The surface covered by this antibody Fv combined hydrophobic side chains with charged and polar ones, spread over the strands and loops of a MoaD/ThiS family protein from Solidesulfovibrio.

Target sequence: MSRAVSVRLLAGLARQAASAPPDGRLDLADGETVASLAARCGVDPAAVGTVLVNGRAAGPEVRLAPGDDVVFVPPITGG

Starting design: VH: DVQLQESGPSLVKPSQTLSLTCSVTGDSITSKGWSWIRKFPGNRLEYMGYVRSKEDFHYNPSLKSRISITRDTSKNQYYLDLNSVTTEDTATYYCANDNLKYWGQGTLVTVSA VL: DIVLTQSPATLSVTPGNSVSLSCRASQSILELVHWYQQKSHESPRLLIKYASTLLSGIPSRFRGRGRGTRFRLSINSVETEDFGMYFCQQVATLNPTFGGGTKLEIK

A model of the two together, with the target as the first chain:
Amino acid sequence: MSRAVSVRLLAGLARQAASAPPDGRLDLADGETVASLAARCGVDPAAVGTVLVNGRAAGPEVRLAPGDDVVFVPPITGG
Amino acid sequence: DVQLQESGPSLVKPSQTLSLTCSVTGDSITSKGWSWIRKFPGNRLEYMGYVRSKEDFHYNPSLKSRISITRDTSKNQYYLDLNSVTTEDTATYYCANDNLKYWGQGTLVTVSA
Amino acid sequence: DIVLTQSPATLSVTPGNSVSLSCRASQSILELVHWYQQKSHESPRLLIKYASTLLSGIPSRFRGRGRGTRFRLSINSVETEDFGMYFCQQVATLNPTFGGGTKLEIK
């Protein structure tokens, strides 16, 4: 059963993600949300500024579907 | 894989509603987001909006309340309605998936008296 | 809205030479920029996502770089099929916006 999502951790988030999949794909647990996916990847929610699901900002409660492209973005600072 | 095809009128009169259909094959529309984009004469691209669900959608503020994006999951189609068009709405209209990897071929809509 | 300014508007190049296209954002957006190619009578084609990640099937002569407000798309040894329009897009906000495009044309 192909119930995977694609996960990308930008900037320094990749270093703290102790459980991030090496190929960027992770099997979707039942009822998986943005928050539960972050926890499974070992990402501290306080270190995340924004999460993108298929290129769109999504809150921690948003449920994920097979084939979603999830990107964890640290807080954006002025440049 | 996923294929998208726009259909609808090529000519619309000012003040009317422009209505377009995107037919999707190769994937179900029910669990994913779907977008409309347009390209004006002169090569300017404008993101118009997307729909994923009743609670998960977005419209470009520049289109204000003129735009509506809806879907019919039984037909695997989604729709663009743009009200009160003017000649400034003349453009090629594209449907695309939410991460903009898959695009339709585009349909030119001319708004002219 | 975040404004993306692309330069130059037109870039003339002889095939075999390399080019670099510029995209500047009005505020910092990390690496949240995508690049598209659009040839005449075709739909836009996504080349690069998140500033530097090349999509599968895109030739390795394309490379993206940048972070913050300044982004570049490079094409090493331009080929004749590369001529067309190139657009950057910011994806940091709910209303993603495109740059005005750079036309890459034969010199």

The structures and binding outcomes here are all predictions, with no affinity measurements behind them. Numbering is sequential along each chain, and binder residues carry VH or VL. Each mutant was built on the baseline, the best design up to that point, and compared with it.

The first mutant, VH R52Y, replaced a CDR-H2 arginine that formed a salt bridge with target D68. Predicted binding was weaker, and no reliable pose emerged. Tyrosine cannot supply the positive charge, which probably mattered.

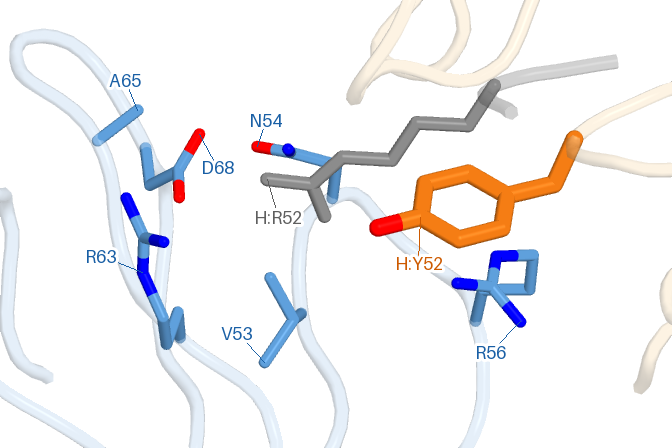
VH R52Y near target R56, R63 and D68, with the old side chain gray, the new one orange and target residues blue. Only one of the repeated predictions is pictured each time, with dashes for its possible hydrogen bonds; the discussion ignores those that don't recur across predictions.

VL E31P and VL T53W came together. The glutamate had rested against target L10, and the threonine had hydrogen-bonded to target R8. The pair scored below the baseline, with its placement uncertain. Proline may have strained CDR-L1, or tryptophan may have crowded the arginine.

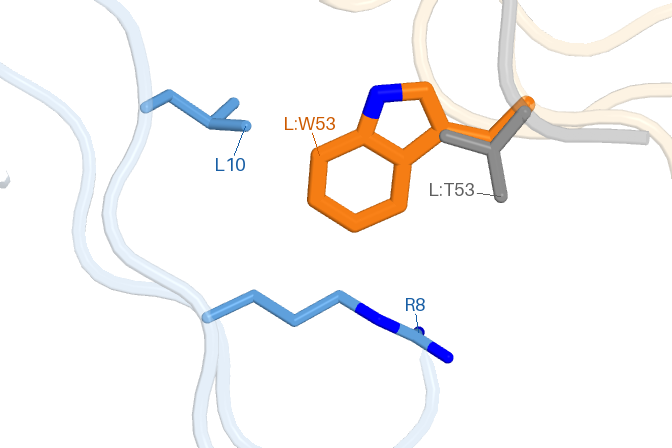
VL T53W with target R8 and L10.

VH Y50F and VL L30I altered a tyrosine lying against target R56 and a leucine contacting target P74 and I76. This mutant came out behind in the prediction and lacked a dependable pose. Both changes were conservative, but losing a hydroxyl or moving a branch point can disturb a close fit.

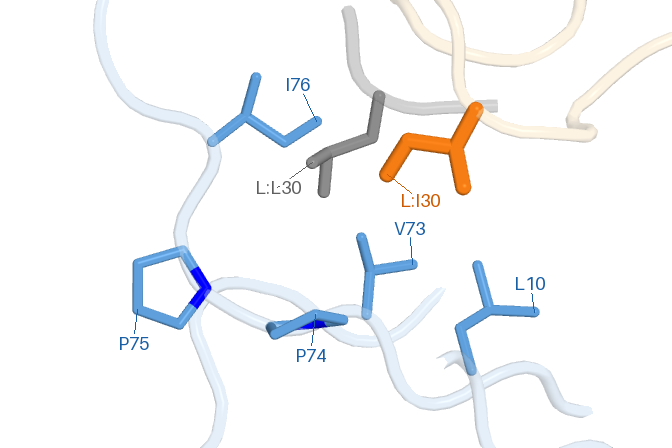
VL L30I near target L10, P74 and I76.

VL I29V shortened a residue that grazed target I76, while VL A92F enlarged one with no steady target contact. The predicted effect was negative, and the model could not settle on a binding mode. The old contacts offered little explanation.

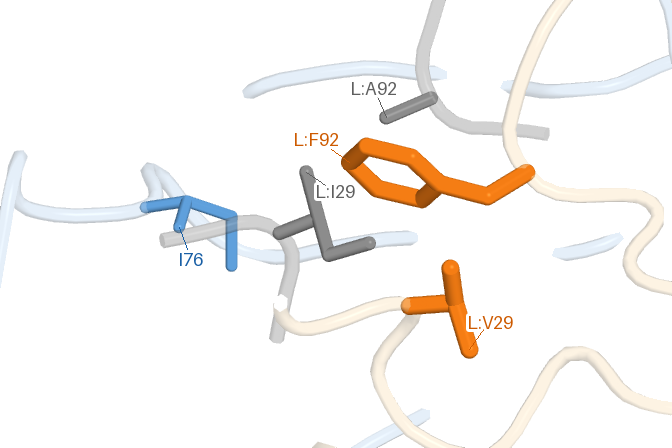
VL A92F and VL I29V with target I76.

VH R52L again removed the salt-bridge partner of target D68. It was expected to be a weaker binder, and its pose was unreliable. With aromatic and aliphatic replacements both falling short, the arginine's charge and reach looked important.

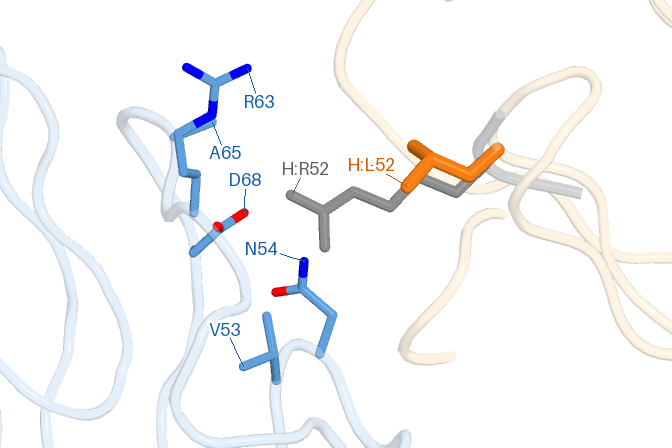
VH R52L, laid onto the earlier design's pose, near target R63, A65 and D68.

VH K32R was paired with VL V91I. The lysine had only brushed target P66, and the valine target L52 and G55. Predicted binding was stronger, so both changes entered the baseline. The isoleucine now sat against target L52, the arginine lightly touched target N54 and G67, and the VL L94 backbone gained a hydrogen bond to target R56. An extra carbon filling a hydrophobic gap was a plausible reason, though neither change was tested alone.

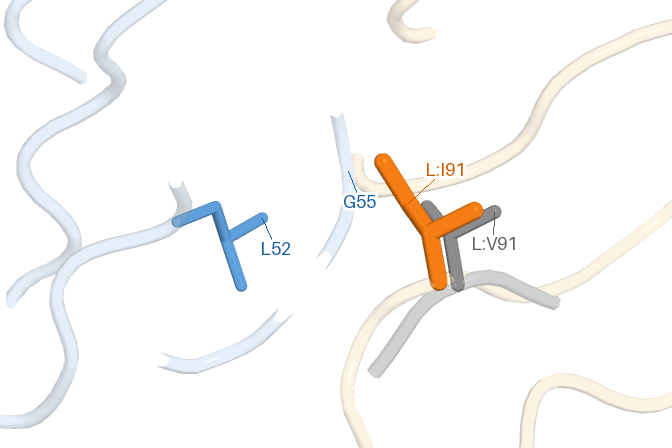
VL V91I with target L52 and G55.

VH D56G removed an aspartate with no consistent target contact, and VL T53E replaced the threonine hydrogen-bonded to target R8. This mutant scored far above the baseline, and both changes were kept. The glutamate formed a salt bridge with target R8, and the glycine skimmed target V62. VH Y50 gained a hydrogen bond to the backbone of target A57, while VH Y47 and VL L94 lost theirs to target R56. Charge pairing was an attractive explanation, since the earlier tryptophan offered none, but the glycine may also have let CDR-H2 settle closer.

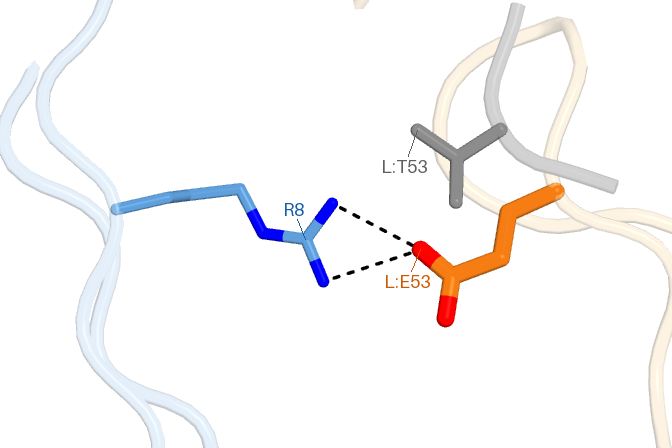
VL T53E with target R8.

VL I91S and VL A92L changed the isoleucine against target L52 and an alanine by then just reaching target I76. Predicted binding was much weaker, with no trustworthy pose. Serine probably gave up the hydrophobic contact. Both mutants that enlarged VL A92 had also fallen behind, so crowding there was possible.

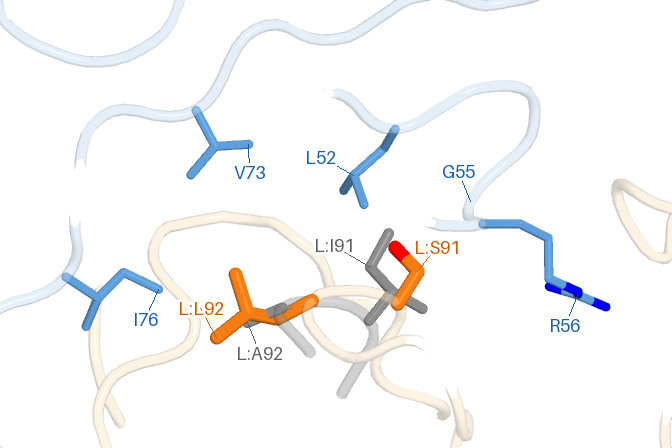
VL I91S and VL A92L near target L52, V73 and I76.

VL Y50F came with VL L94V. The tyrosine had lain across target R8, D69 and V71 and hydrogen-bonded to D69, whereas the leucine only grazed target A57. The pair came out far behind in the prediction. Phenylalanine kept target R8 and V71 but lost D69, and the valine brushed target R56. The VH Y50 bond to target A57 and the VL I91 contact with target L52 disappeared. VH Y47 regained its bond to target R56, but VH D98 ended up near the like-charged target D68. The missing hydroxyl may have let the interface shift, although the valine could have contributed.

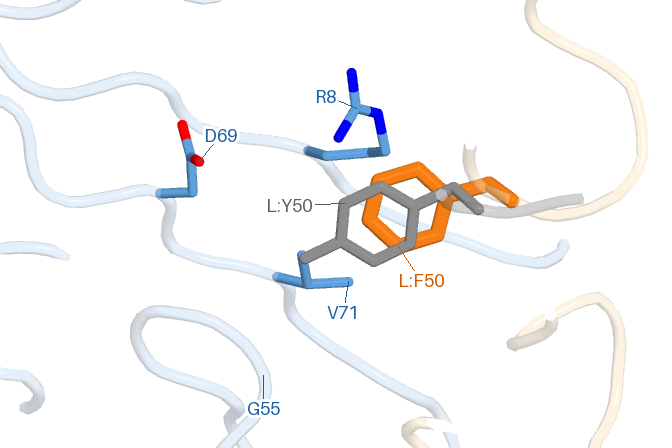
VL Y50F with target R8, D69 and V71.

VL S28N changed a serine in glancing contact with target I76. Predicted binding was about the same, and the baseline stayed. Asparagine lightly touched target I76 and G79, and the VH Y47 bond to target R56 reappeared without evident benefit. The position seemed peripheral.

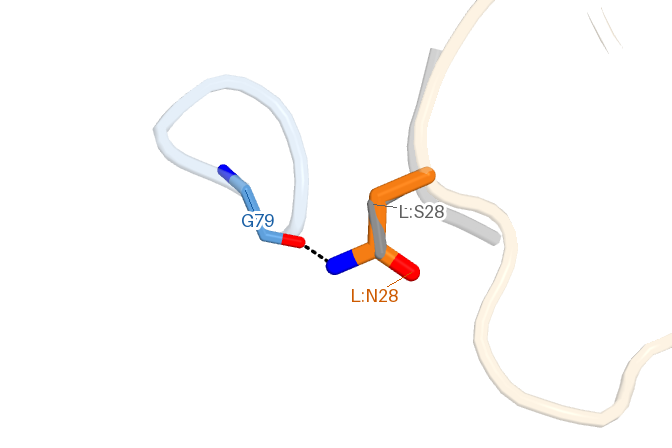
VL S28N with target G79.

VH N99A trimmed a CDR-H3 asparagine that had pressed against target N54. The predicted effect was positive, and this became the baseline. Alanine hardly reached target N54, so added contact did not explain the gain. Perhaps the asparagine had been crowded, or partly buried without a good hydrogen-bond partner.

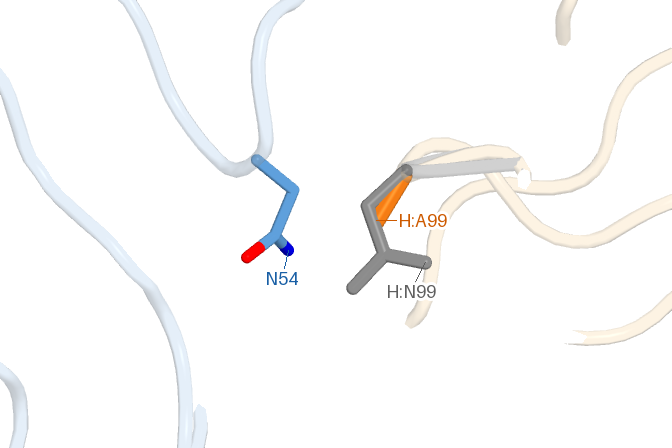
VH N99A with target N54.

VH E55G and VH A99P replaced a glutamate lying against target E61 and the new alanine beside target N54. The mutant was expected to be a much weaker binder, and no convincing pose was found. Glycine could have loosened CDR-H2, or proline distorted CDR-H3.

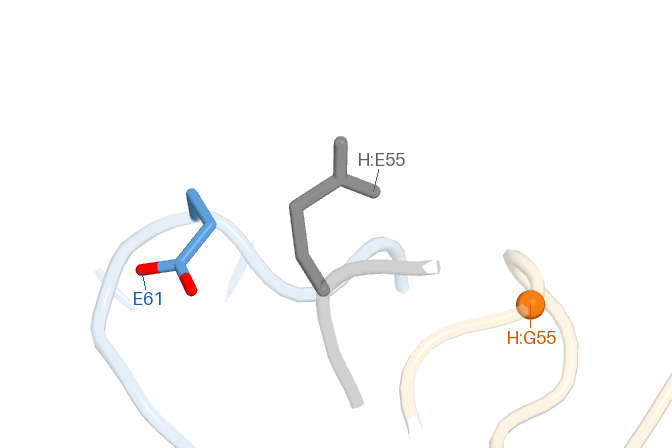
VH E55G, laid onto the earlier design's pose, with target E61.

VH G56V and VL Y50W enlarged the glycine skimming target V62 and the tyrosine spanning target R8, D69 and V71. Together they scored below the baseline. Valine made fuller contact with target V62, and tryptophan kept the tyrosine's partners, including a hydrogen bond to target D69, while adding target L52. VL K49 formed a salt bridge with target D69, and VH Y47 bonded to target R56. However, VH E55, VL I91 and VL P96 lost their contacts with target E61, L52 and R56, respectively. The added bulk apparently displaced useful packing.

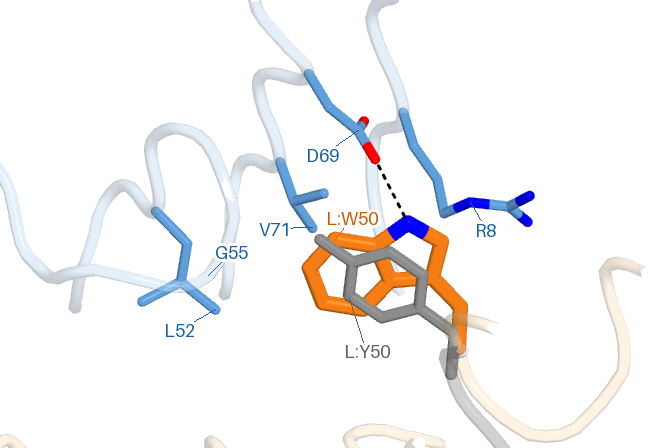
VL Y50W with target R8, L52, D69 and V71.

VL S28G removed the side chain that brushed target I76. The prediction was essentially unchanged, and the serine stayed. Glycine kept the same faint contact, suggesting that the side chain contributed little.

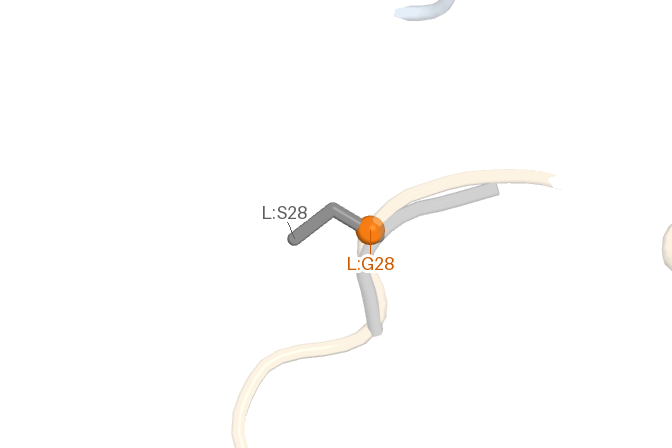
VL S28G, with no target residue close enough to be drawn.

VH Y50F returned, now with VL S28D. The tyrosine had lain against target R56 and bonded to the target A57 backbone, while the serine grazed target I76. This mutant scored about level with the baseline and was not kept. Phenylalanine retained the packing but lost the hydrogen bond, and aspartate still only skimmed target I76. The ring thus seemed to matter more than the hydroxyl. That cast suspicion on VL L30I in the earlier pair, although the baseline had since changed.

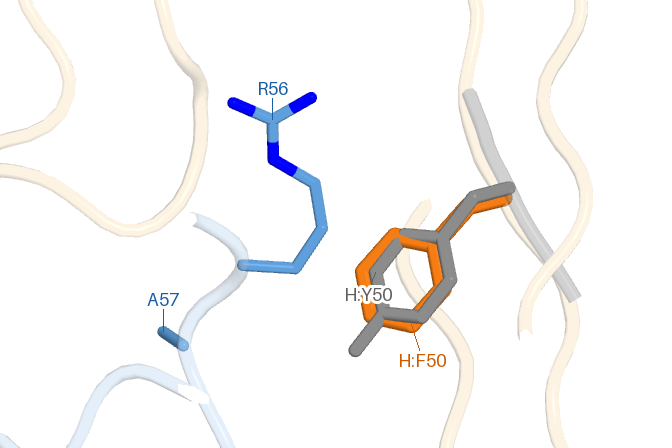
VH Y50F with target R56 and A57.

The best design overall carried VH K32R, D56G and N99A with VL T53E and V91I. It had a confidently modelled interface and was expected to be a much stronger binder than the start.

Final design: VH: DVQLQESGPSLVKPSQTLSLTCSVTGDSITSRGWSWIRKFPGNRLEYMGYVRSKEGFHYNPSLKSRISITRDTSKNQYYLDLNSVTTEDTATYYCANDALKYWGQGTLVTVSA VL: DIVLTQSPATLSVTPGNSVSLSCRASQSILELVHWYQQKSHESPRLLIKYASELLSGIPSRFRGRGRGTRFRLSINSVETEDFGMYFCQQIATLNPTFGGGTKLEIK

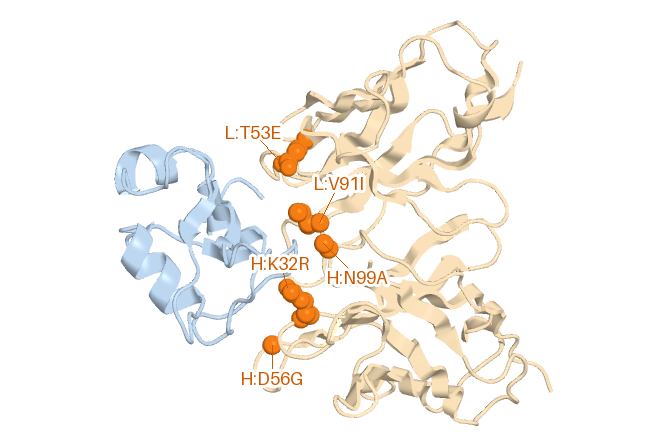
The whole final complex, with the target pale blue, the binder pale orange and side chains that differ from the start as orange spheres.

For this target, the predictions favored complementary charges: arginine at VH 52 facing target D68, and glutamate at VL 53 facing target R8. They favored tyrosine at VL 50 over target R8, D69 and V71, and an aromatic ring at VH 50 against target R56, alongside VH Y47 and VL P96. Hydrophobic contact came from VL I91 on target L52 and from VL L30 and L32 around target L10, V73 and P74. VH D98 hydrogen-bonded to target N54 and R56, and VH R32 to the target P66 backbone. Small residues appeared to suit VH 56 and VH 99, while VL 28 tolerated every replacement tried.

The clearest thing to avoid was an uncharged residue at VH 52. The predictions also disfavored mutants with proline at VL 31 or VH 99, glycine at VH 55, serine at VL 91, bulk at VL 92 or VL 53, or a substitute for VL Y50, though each of those warnings came from paired changes.